Mutations in a nanobody designed against an HxlR-family regulator

The target was an HxlR-family DNA-binding transcriptional regulator from Bacteroidota.

Target sequence: MHLIHSEKCGVRRAMMLIGSKWKMVLIGCLKDGMQRYGELKRSIPDISEKMLIQELKDLVEAGLVEKTSYPEVPPRVEYRLTEKGQKAIPVWEMVERFGCDYL

Starting nanobody, numbered sequentially along the chain: EVQLVESGGGLVQTGGSLRLSCTASGSLFDVDVMGWYRQVPGTQYELVAGITDGDKIKYEDSVKGRFTISRDNAKNTLYLQMNSLKPEDTGMYYCAGLFEGEDETSWGQGTQVTVSS

Computed backbone of the complex, before any changes:
């Protein structure tokens, strides 16, 4: 079929998952390991709390971030990249390089 | 900020039952994890029972089969049904939770449970 391939565009598919202002920034914050909510918030001081919550929720729903809740003393919640999310690290590196080198 | 208020503590005889309630107010976001904690005399807090947003439940070994944690999301209320109470269950019971968007655990003021022989 000569008209069929544009809807499967890899760039479109990737941008549907990570194409926000903050999602790649958050992937960068998580690339070296687990973080707690407060650590993420402190790493990005200009993100609003409402936006940070929504961006993390979106990344969890996309299967790129894993949120783990622990009923411990005291209770604890951790965020980390999934195996799938770790595959976005090279993308993050290229985005960072482009931003630093050409913008 | 989230405020947690406990109720339902009191004096009961060995073998008796109590039901603790913990109502959350001021929450703008969902709960990630909540639990009941008790302070054992001369020690730190211990987890009695916890429940996550995915409905995973954890009980301290000494209360398994006797205590049941549950929640009613419509009322923002956490419960602890305590059956077959023993004098060793005597203590101050605290509700605590970590809500979505919080850096630190929210704690209630506690409710006293006293089990007499």
């Amino acid at each position: 079929m000569h008209l069929i391939h544009s809807e499967k565009c890899g760039v479109r598919r990737a941008m549907m998952l990570i194409g926000s202002k903050w999602k790649m920034v958050l992937i960068g914050c998580l690339k070296d390991g687990m973080q707690r909510y407060g650590e993420l918030k402190r790493s990005i001081p200009d993100i609003s709390e409402k936006m940070l919550i929504q961006e993390l929720k979106d990344l969890v729903e996309a299967g790129l971030v894993e949120k783990t809740s622990y009923p411990e003393v005291p209770p604890r919640v951790e965020y980390r990249l999934t195996e799938k999310g770790q595959k976005a690290i090279p993308v993050w590196e290229m985005v960072e390089r482009f931003g630093c080198d050409y913008l | 900020e989230v405020q947690l208020v406990e109720s339902g503590g009191g004096l009961v005889q060995t073998g008796g039952s109590l039901r603790l309630s913990c109502t959350a107010s001021g929450s703008l976001f969902d709960v990630d994890v909540m639990g009941w904690y008790r302070q054992v005399p001369g020690t730190q807090y211990e987890l009695v029972a916890g429940i996550t947003d995915g409905d995973k439940i954890k009980y301290e070994d000494s209360v398994k089969g006797r205590f049941t944690i549950s929640r009613d999301n419509a009322k923002n209320t956490l419960y602890l049904q305590m059956n077959s109470l023993k004098p060793e269950d005597t203590g101050m019971y605290y509700c605590a939770g970590l809500f979505e968007g919080e850096d630190e655990t929210s704690w209630g003021q506690g409710t006293q449970v006293t089990v007499s022989s």

All structures and effects on binding were computed, not measured.

The first candidate carried D53E, which was predicted to leave the binder holding the target about as tightly as before. Asp53 in the binder's CDR2 had formed a salt bridge with target Lys67, whereas the longer Glu53 found no stable partner. The bridge therefore appeared dispensable in this setting, and the starting design remained the parent sequence.

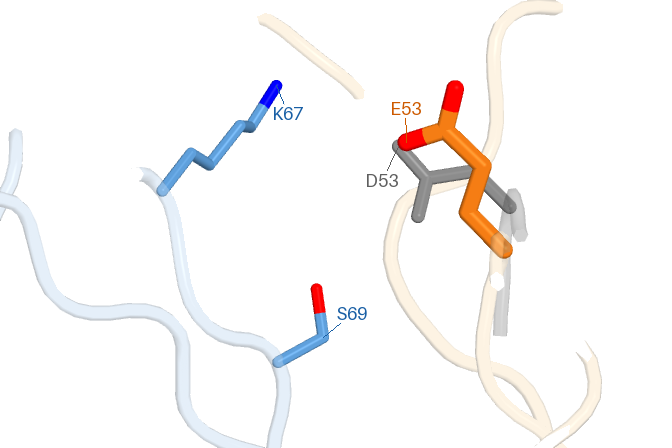
D53E beside target Lys67 and Ser69, with the old side chain in gray, the new one in orange and target residues in blue. These views use one predicted model apiece and draw its polar contacts as dashes; the text follows the consensus of the predictions, so the two can differ.

The binder with L98M+E100D, both in CDR3, was predicted to underperform the parent sequence. Leu98 had packed against target Pro75, Arg76 and Val77, while Glu100 had lain against Ile53 and paired with Lys57 on a target helix. The candidate could not be placed reliably on the target. A shorter acid may have fallen short of the lysine, but the two mutations could not be judged separately, and neither was kept.

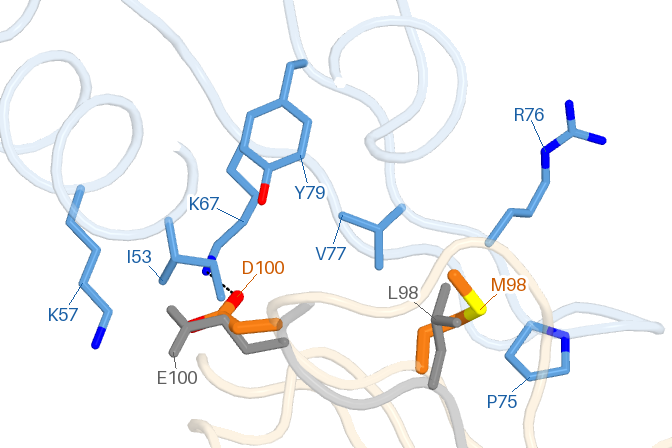
L98M+E100D with target Ile53, Lys57, Lys67, Pro75, Arg76, Val77 and Tyr79.

The E100R variant was predicted to bind worse and was discarded. It put a positive charge where the binder's glutamate had paired with target Lys57, with target Lys67 also nearby. No dependable binding geometry emerged, but repulsion from these lysines was a plausible cause.

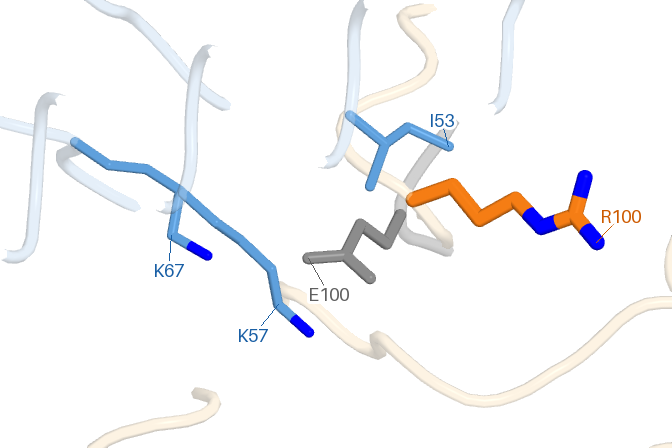
E100R with target Ile53, Lys57 and Lys67.

The computed consequence of I51P+G101T was weakened binding. Ile51 in CDR2 had only grazed target Pro71, and Gly101 in CDR3 had lightly touched target Tyr37, Glu49 and Ile53. With the candidate's position uncertain, these marginal contacts did not explain the loss. Proline removes a backbone hydrogen-bond donor and threonine is more constrained than glycine, so either could have distorted its loop. Both were dropped.

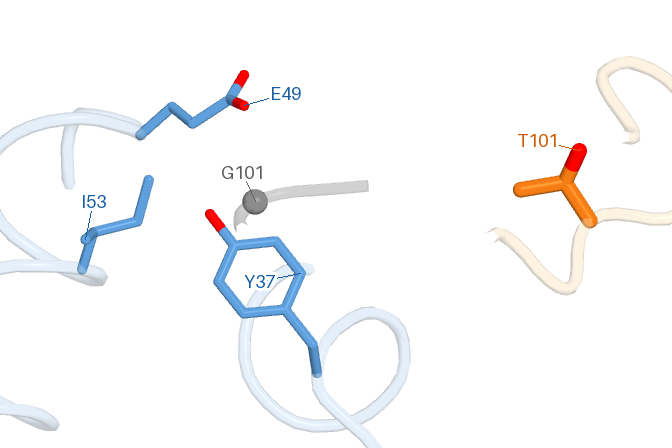
G101T, overlaid on the parent's pose, with target Tyr37, Glu49 and Ile53.

L98Y+T105H was likely a setback, according to the prediction, and was not retained. The binder's Leu98 and Thr105 had both rested on Pro75 in the target's proline-rich loop. Two larger rings may have crowded that shared surface, although the modelled complex was too uncertain to show this.

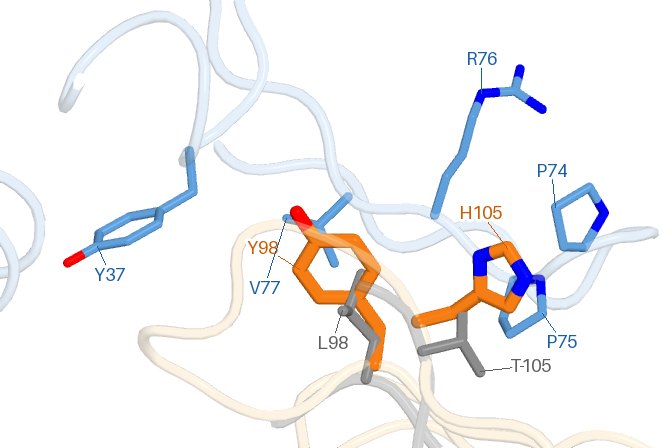
L98Y+T105H with target Tyr37, Pro74, Pro75, Arg76 and Val77.

Put simply, G101F was predicted to make the binder stick more tightly. Where glycine had merely brushed the target, Phe101 packed against target Tyr37, Ile53 and Lys57. The ring probably filled an unused hydrophobic patch on the helices, which included the aliphatic stem of the lysine. The binder's Glu100 left Ile53 and Lys57 to pair with target Lys67, and its Val33 gained contact with target Ser69. This candidate became the parent sequence.

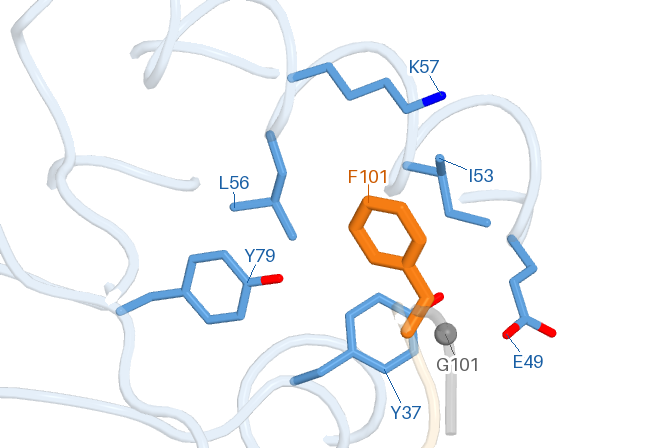
G101F with target Tyr37, Glu49, Ile53, Leu56, Lys57 and Tyr79.

The binder with G50D+L98I fell far below the parent sequence in predicted binding and was set aside. Gly50 in CDR2 had sat at the edge of target Pro71, where an aspartate would bring bulk and charge against a nonpolar ring. Isoleucine, which branches closer to the backbone than leucine, might also have fitted target Pro75 to Val77 poorly. No trustworthy arrangement was obtained to test either idea.

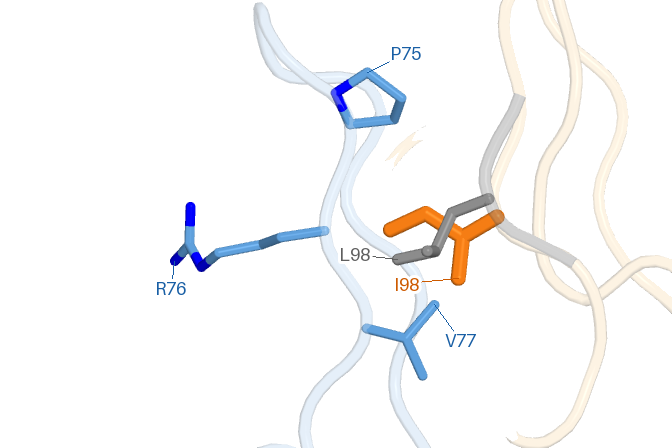
L98I with target Pro75, Arg76 and Val77.

The D32S+D103E variant was predicted to bind better. In CDR1, Ser32 replaced the aspartate's salt bridge to target Lys67 with a hydrogen bond, kept the backbone hydrogen bond to Ser69 and gave up packing on Lys67 and Val77. In CDR3, Asp103 had paired with target Arg36 and Arg42, whereas Glu103 paired with Lys41 and Arg42; both lay against Gly38. The binder's Asp53 also gained a hydrogen bond to target Ser69. The longer acid may have suited the basic helix better, but credit could not be divided, and both mutations entered the parent sequence.

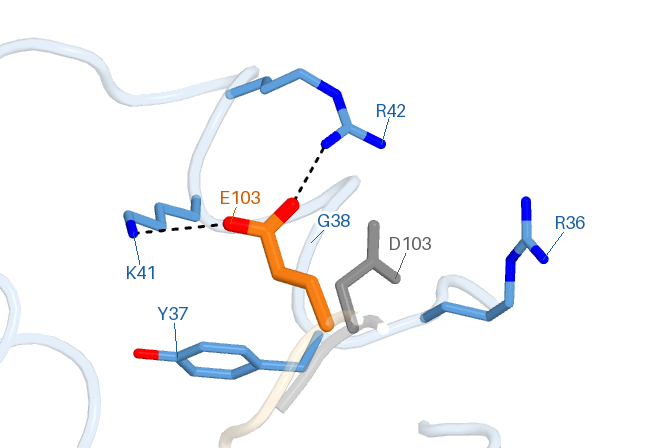
D103E with target Arg36, Tyr37, Gly38, Lys41 and Arg42.

The modelled consequence of E100T+T105I was greatly weakened binding. Threonine could not reproduce the salt bridge from the binder's Glu100 to target Lys67, and isoleucine put a larger, nonpolar group where Thr105 had met target Pro75. Either could have contributed, as the candidate had no well-defined placement. The parent sequence stood.

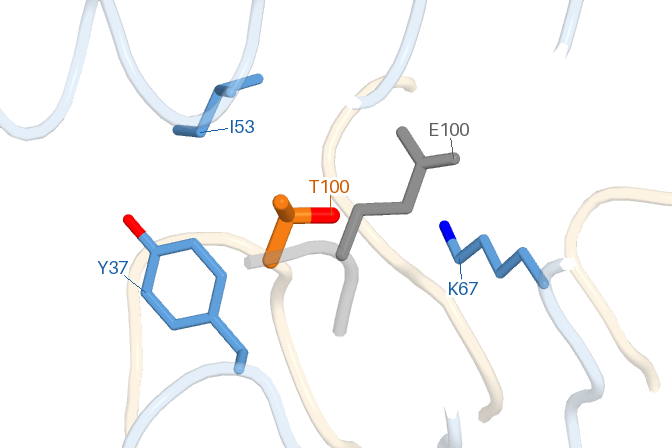
E100T with target Tyr37, Ile53 and Lys67.

F99W+E102Q, both in CDR3, was likely an improvement in predicted binding. Neither aromatic residue at position 99 touched the target consistently, and Gln102 skimmed target Tyr37 just as glutamate had. The only gain was packing of the binder's Glu103 against that tyrosine. Direct contacts thus explained little, and an effect on loop shape or charge was possible. Both mutations were carried forward.

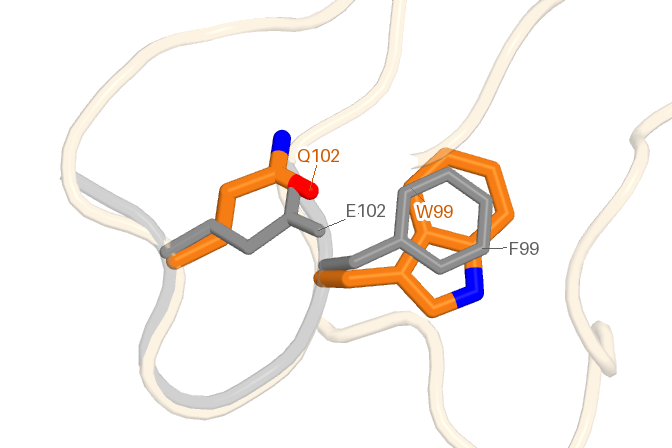
F99W+E102Q, with no target residue close enough to be drawn.

F101I+T105F was predicted to make the binder stick far less tightly and was rejected. In the parent sequence, Phe101 spanned target Tyr37, Ile53, Leu56 and Lys57, and Thr105 rested on target Pro75. Isoleucine may have covered too little of the first site, or phenylalanine overfilled the second, but the new contacts could not be established.

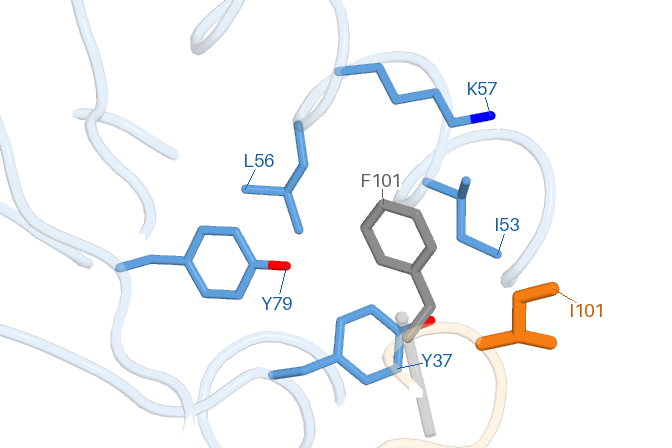
F101I, overlaid on the parent's pose, with target Tyr37, Ile53, Leu56, Lys57 and Tyr79.

The binder with S32G was predicted to underperform the parent sequence, so serine stayed. Gly32 kept the backbone hydrogen bond to target Ser69 but had no hydroxyl to offer Lys67. New packing by the binder's Phe29, Ala96 and Glu100, on target Ile53, Pro75 and Lys67 respectively, did not compensate. The lost bond or a more flexible CDR1 may have been responsible.

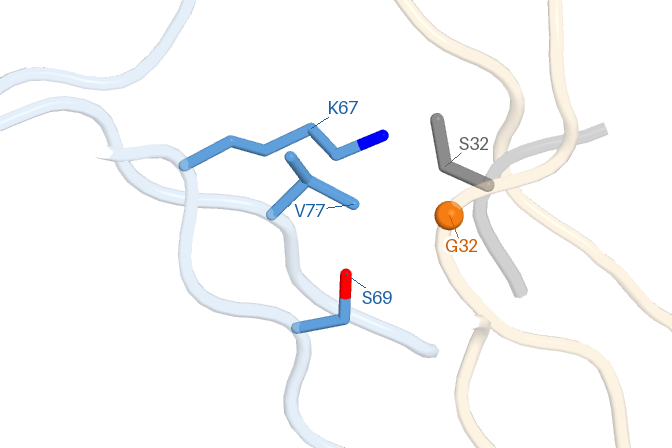
S32G with target Lys67, Ser69 and Val77.

The L98M variant was expected to bind about as well as the parent sequence and was not adopted. Met98 retained target Pro75 and Val77 but lost Arg76. Elsewhere, the binder's Lys58 formed a salt bridge with target Glu72, and its Phe29 and Ala96 packed on target Ile53 and Pro75. This tolerance of methionine cast suspicion on E100D in the earlier pair, although the parent sequence had since changed.

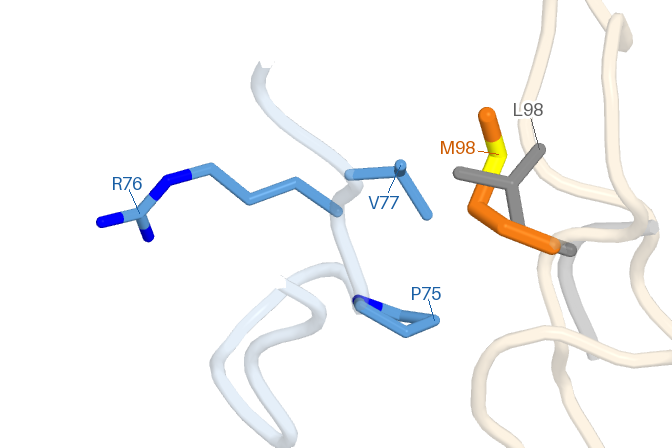
L98M with target Pro75, Arg76 and Val77.

The predicted consequence of T52V+E103Q was much weaker binding, and neither mutation was kept. Val52 in CDR2 packed on target Ser69 and Pro71 as threonine had. Gln103 stayed against target Gly38 but lost Tyr37 and traded the salt bridges to Lys41 and Arg42 for a hydrogen bond to Arg42. The binder's Ser32 also lost its backbone bond to target Ser69, while Val33 and Trp107 picked up target Tyr70 and Pro74. Removal of the charge was the likelier cause, though it was not isolated.

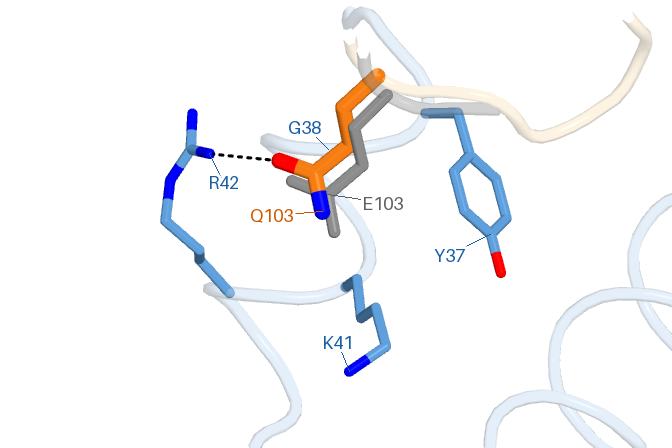
E103Q with target Tyr37, Gly38, Lys41 and Arg42.

K58R+F101L was likely a large setback in modelled binding and was discarded. Arg58 in CDR2 preserved the lysine's packing on target Pro71, although the binder's Thr52 lost that contact. Leu101 reached only target Ile53, abandoning Tyr37, Leu56 and Lys57. A restored salt bridge from the binder's Glu100 to target Lys57 did not rescue the candidate. Together with the other substitutions at position 101, this suggested that the patch needed the breadth of an aromatic ring.

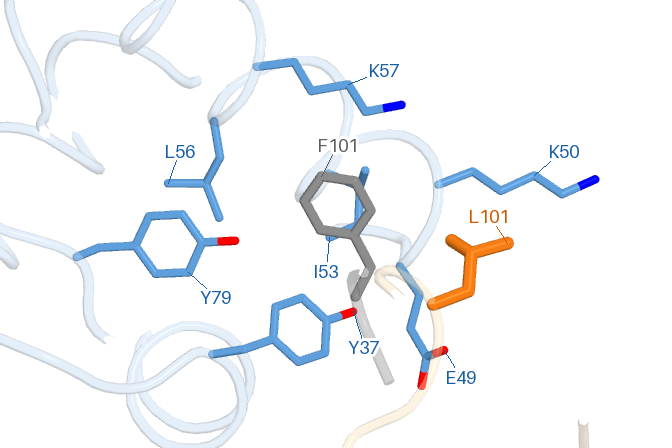
F101L with target Tyr37, Glu49, Lys50, Ile53, Leu56, Lys57 and Tyr79.

Put simply, I51Q+L98Y left the predicted grip on the target about the same, and the parent sequence was unchanged. Gln51 lost a marginal contact with target Pro71, while Tyr98 covered Pro75, Arg76 and Val77 as leucine had. The binder's framework Tyr37 moved its hydrogen bond from the backbone of target Glu72 to that of Pro71, and its Lys58 paired with Glu72, perhaps offsetting the loss of both Ser32 hydrogen bonds. Tyrosine could evidently fit at position 98, hinting that T105H had been the earlier liability.

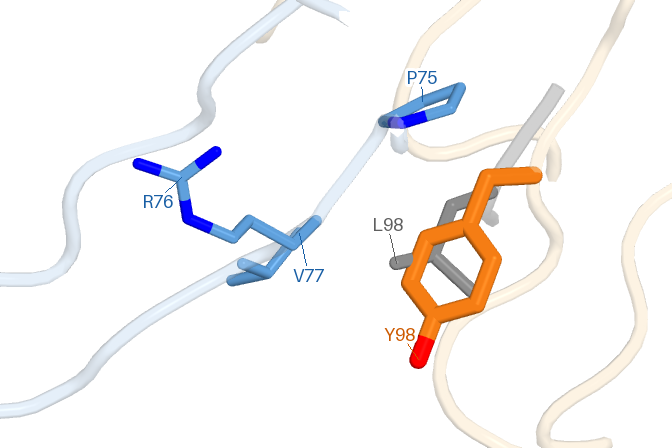
L98Y with target Pro75, Arg76 and Val77.

The binder with G50S+L98F was predicted to trail the parent sequence by a wide margin and was dropped. Ser50 gained a hydrogen bond to the backbone of target Pro71, and Phe98 held Pro75 and Val77 but not Arg76. Despite some new packing nearby, the binder's Val33 lost target Pro71, its Tyr37 lost the bond to Glu72, and its Ser32 lost the backbone bond to Ser69. Since tyrosine had been accommodated at position 98, a side chain at position 50 may have displaced the target loop, though this was never tested alone.

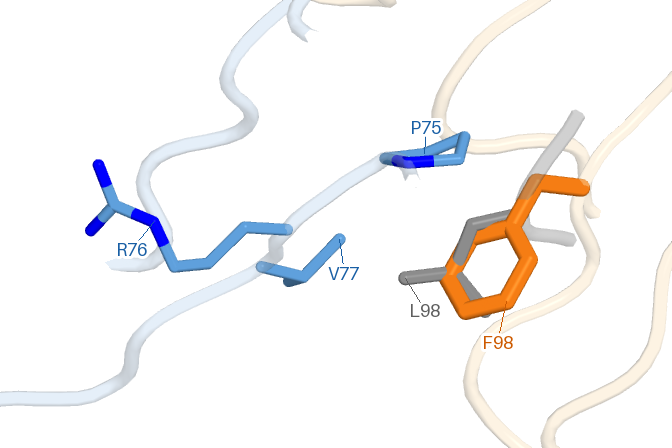
L98F with target Pro75, Arg76 and Val77.

The best design overall carried D32S+F99W+G101F+E102Q+D103E. It was predicted to bind far better than the starting nanobody, with moderate confidence in the modelled interface.

Final sequence: EVQLVESGGGLVQTGGSLRLSCTASGSLFDVSVMGWYRQVPGTQYELVAGITDGDKIKYEDSVKGRFTISRDNAKNTLYLQMNSLKPEDTGMYYCAGLWEFQEETSWGQGTQVTVSS

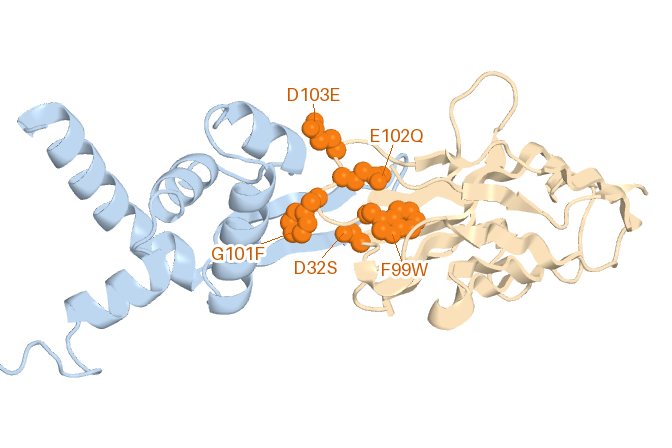
The final complex, with the target in pale blue, the binder in pale orange and side chains that differ from the start as orange spheres.

The predictions favored a CDR3 that met the target's helices with an aromatic ring at position 101, against Tyr37, Ile53, Leu56 and Lys57, flanked by glutamates at position 100, facing Lys67, and position 103, facing Lys41 and Arg42. Along the target's strands and proline-rich loop, they favored a small hydrogen-bonding residue at binder position 32 and close packing by the binder's Val33, Tyr37, Thr52, Lys58, Leu98 and Thr105. Position 98 also accepted methionine or tyrosine, while Trp99 and Gln102 helped as a pair for unclear reasons. Arginine at position 100 and glycine at 32 were each disfavored alone. On the weaker evidence of paired mutations, the predictions also argued against a shorter or neutral residue at 100, loss of the charge at 103, smaller nonaromatic residues at 101, proline at 51 and added bulk at 50 or 105.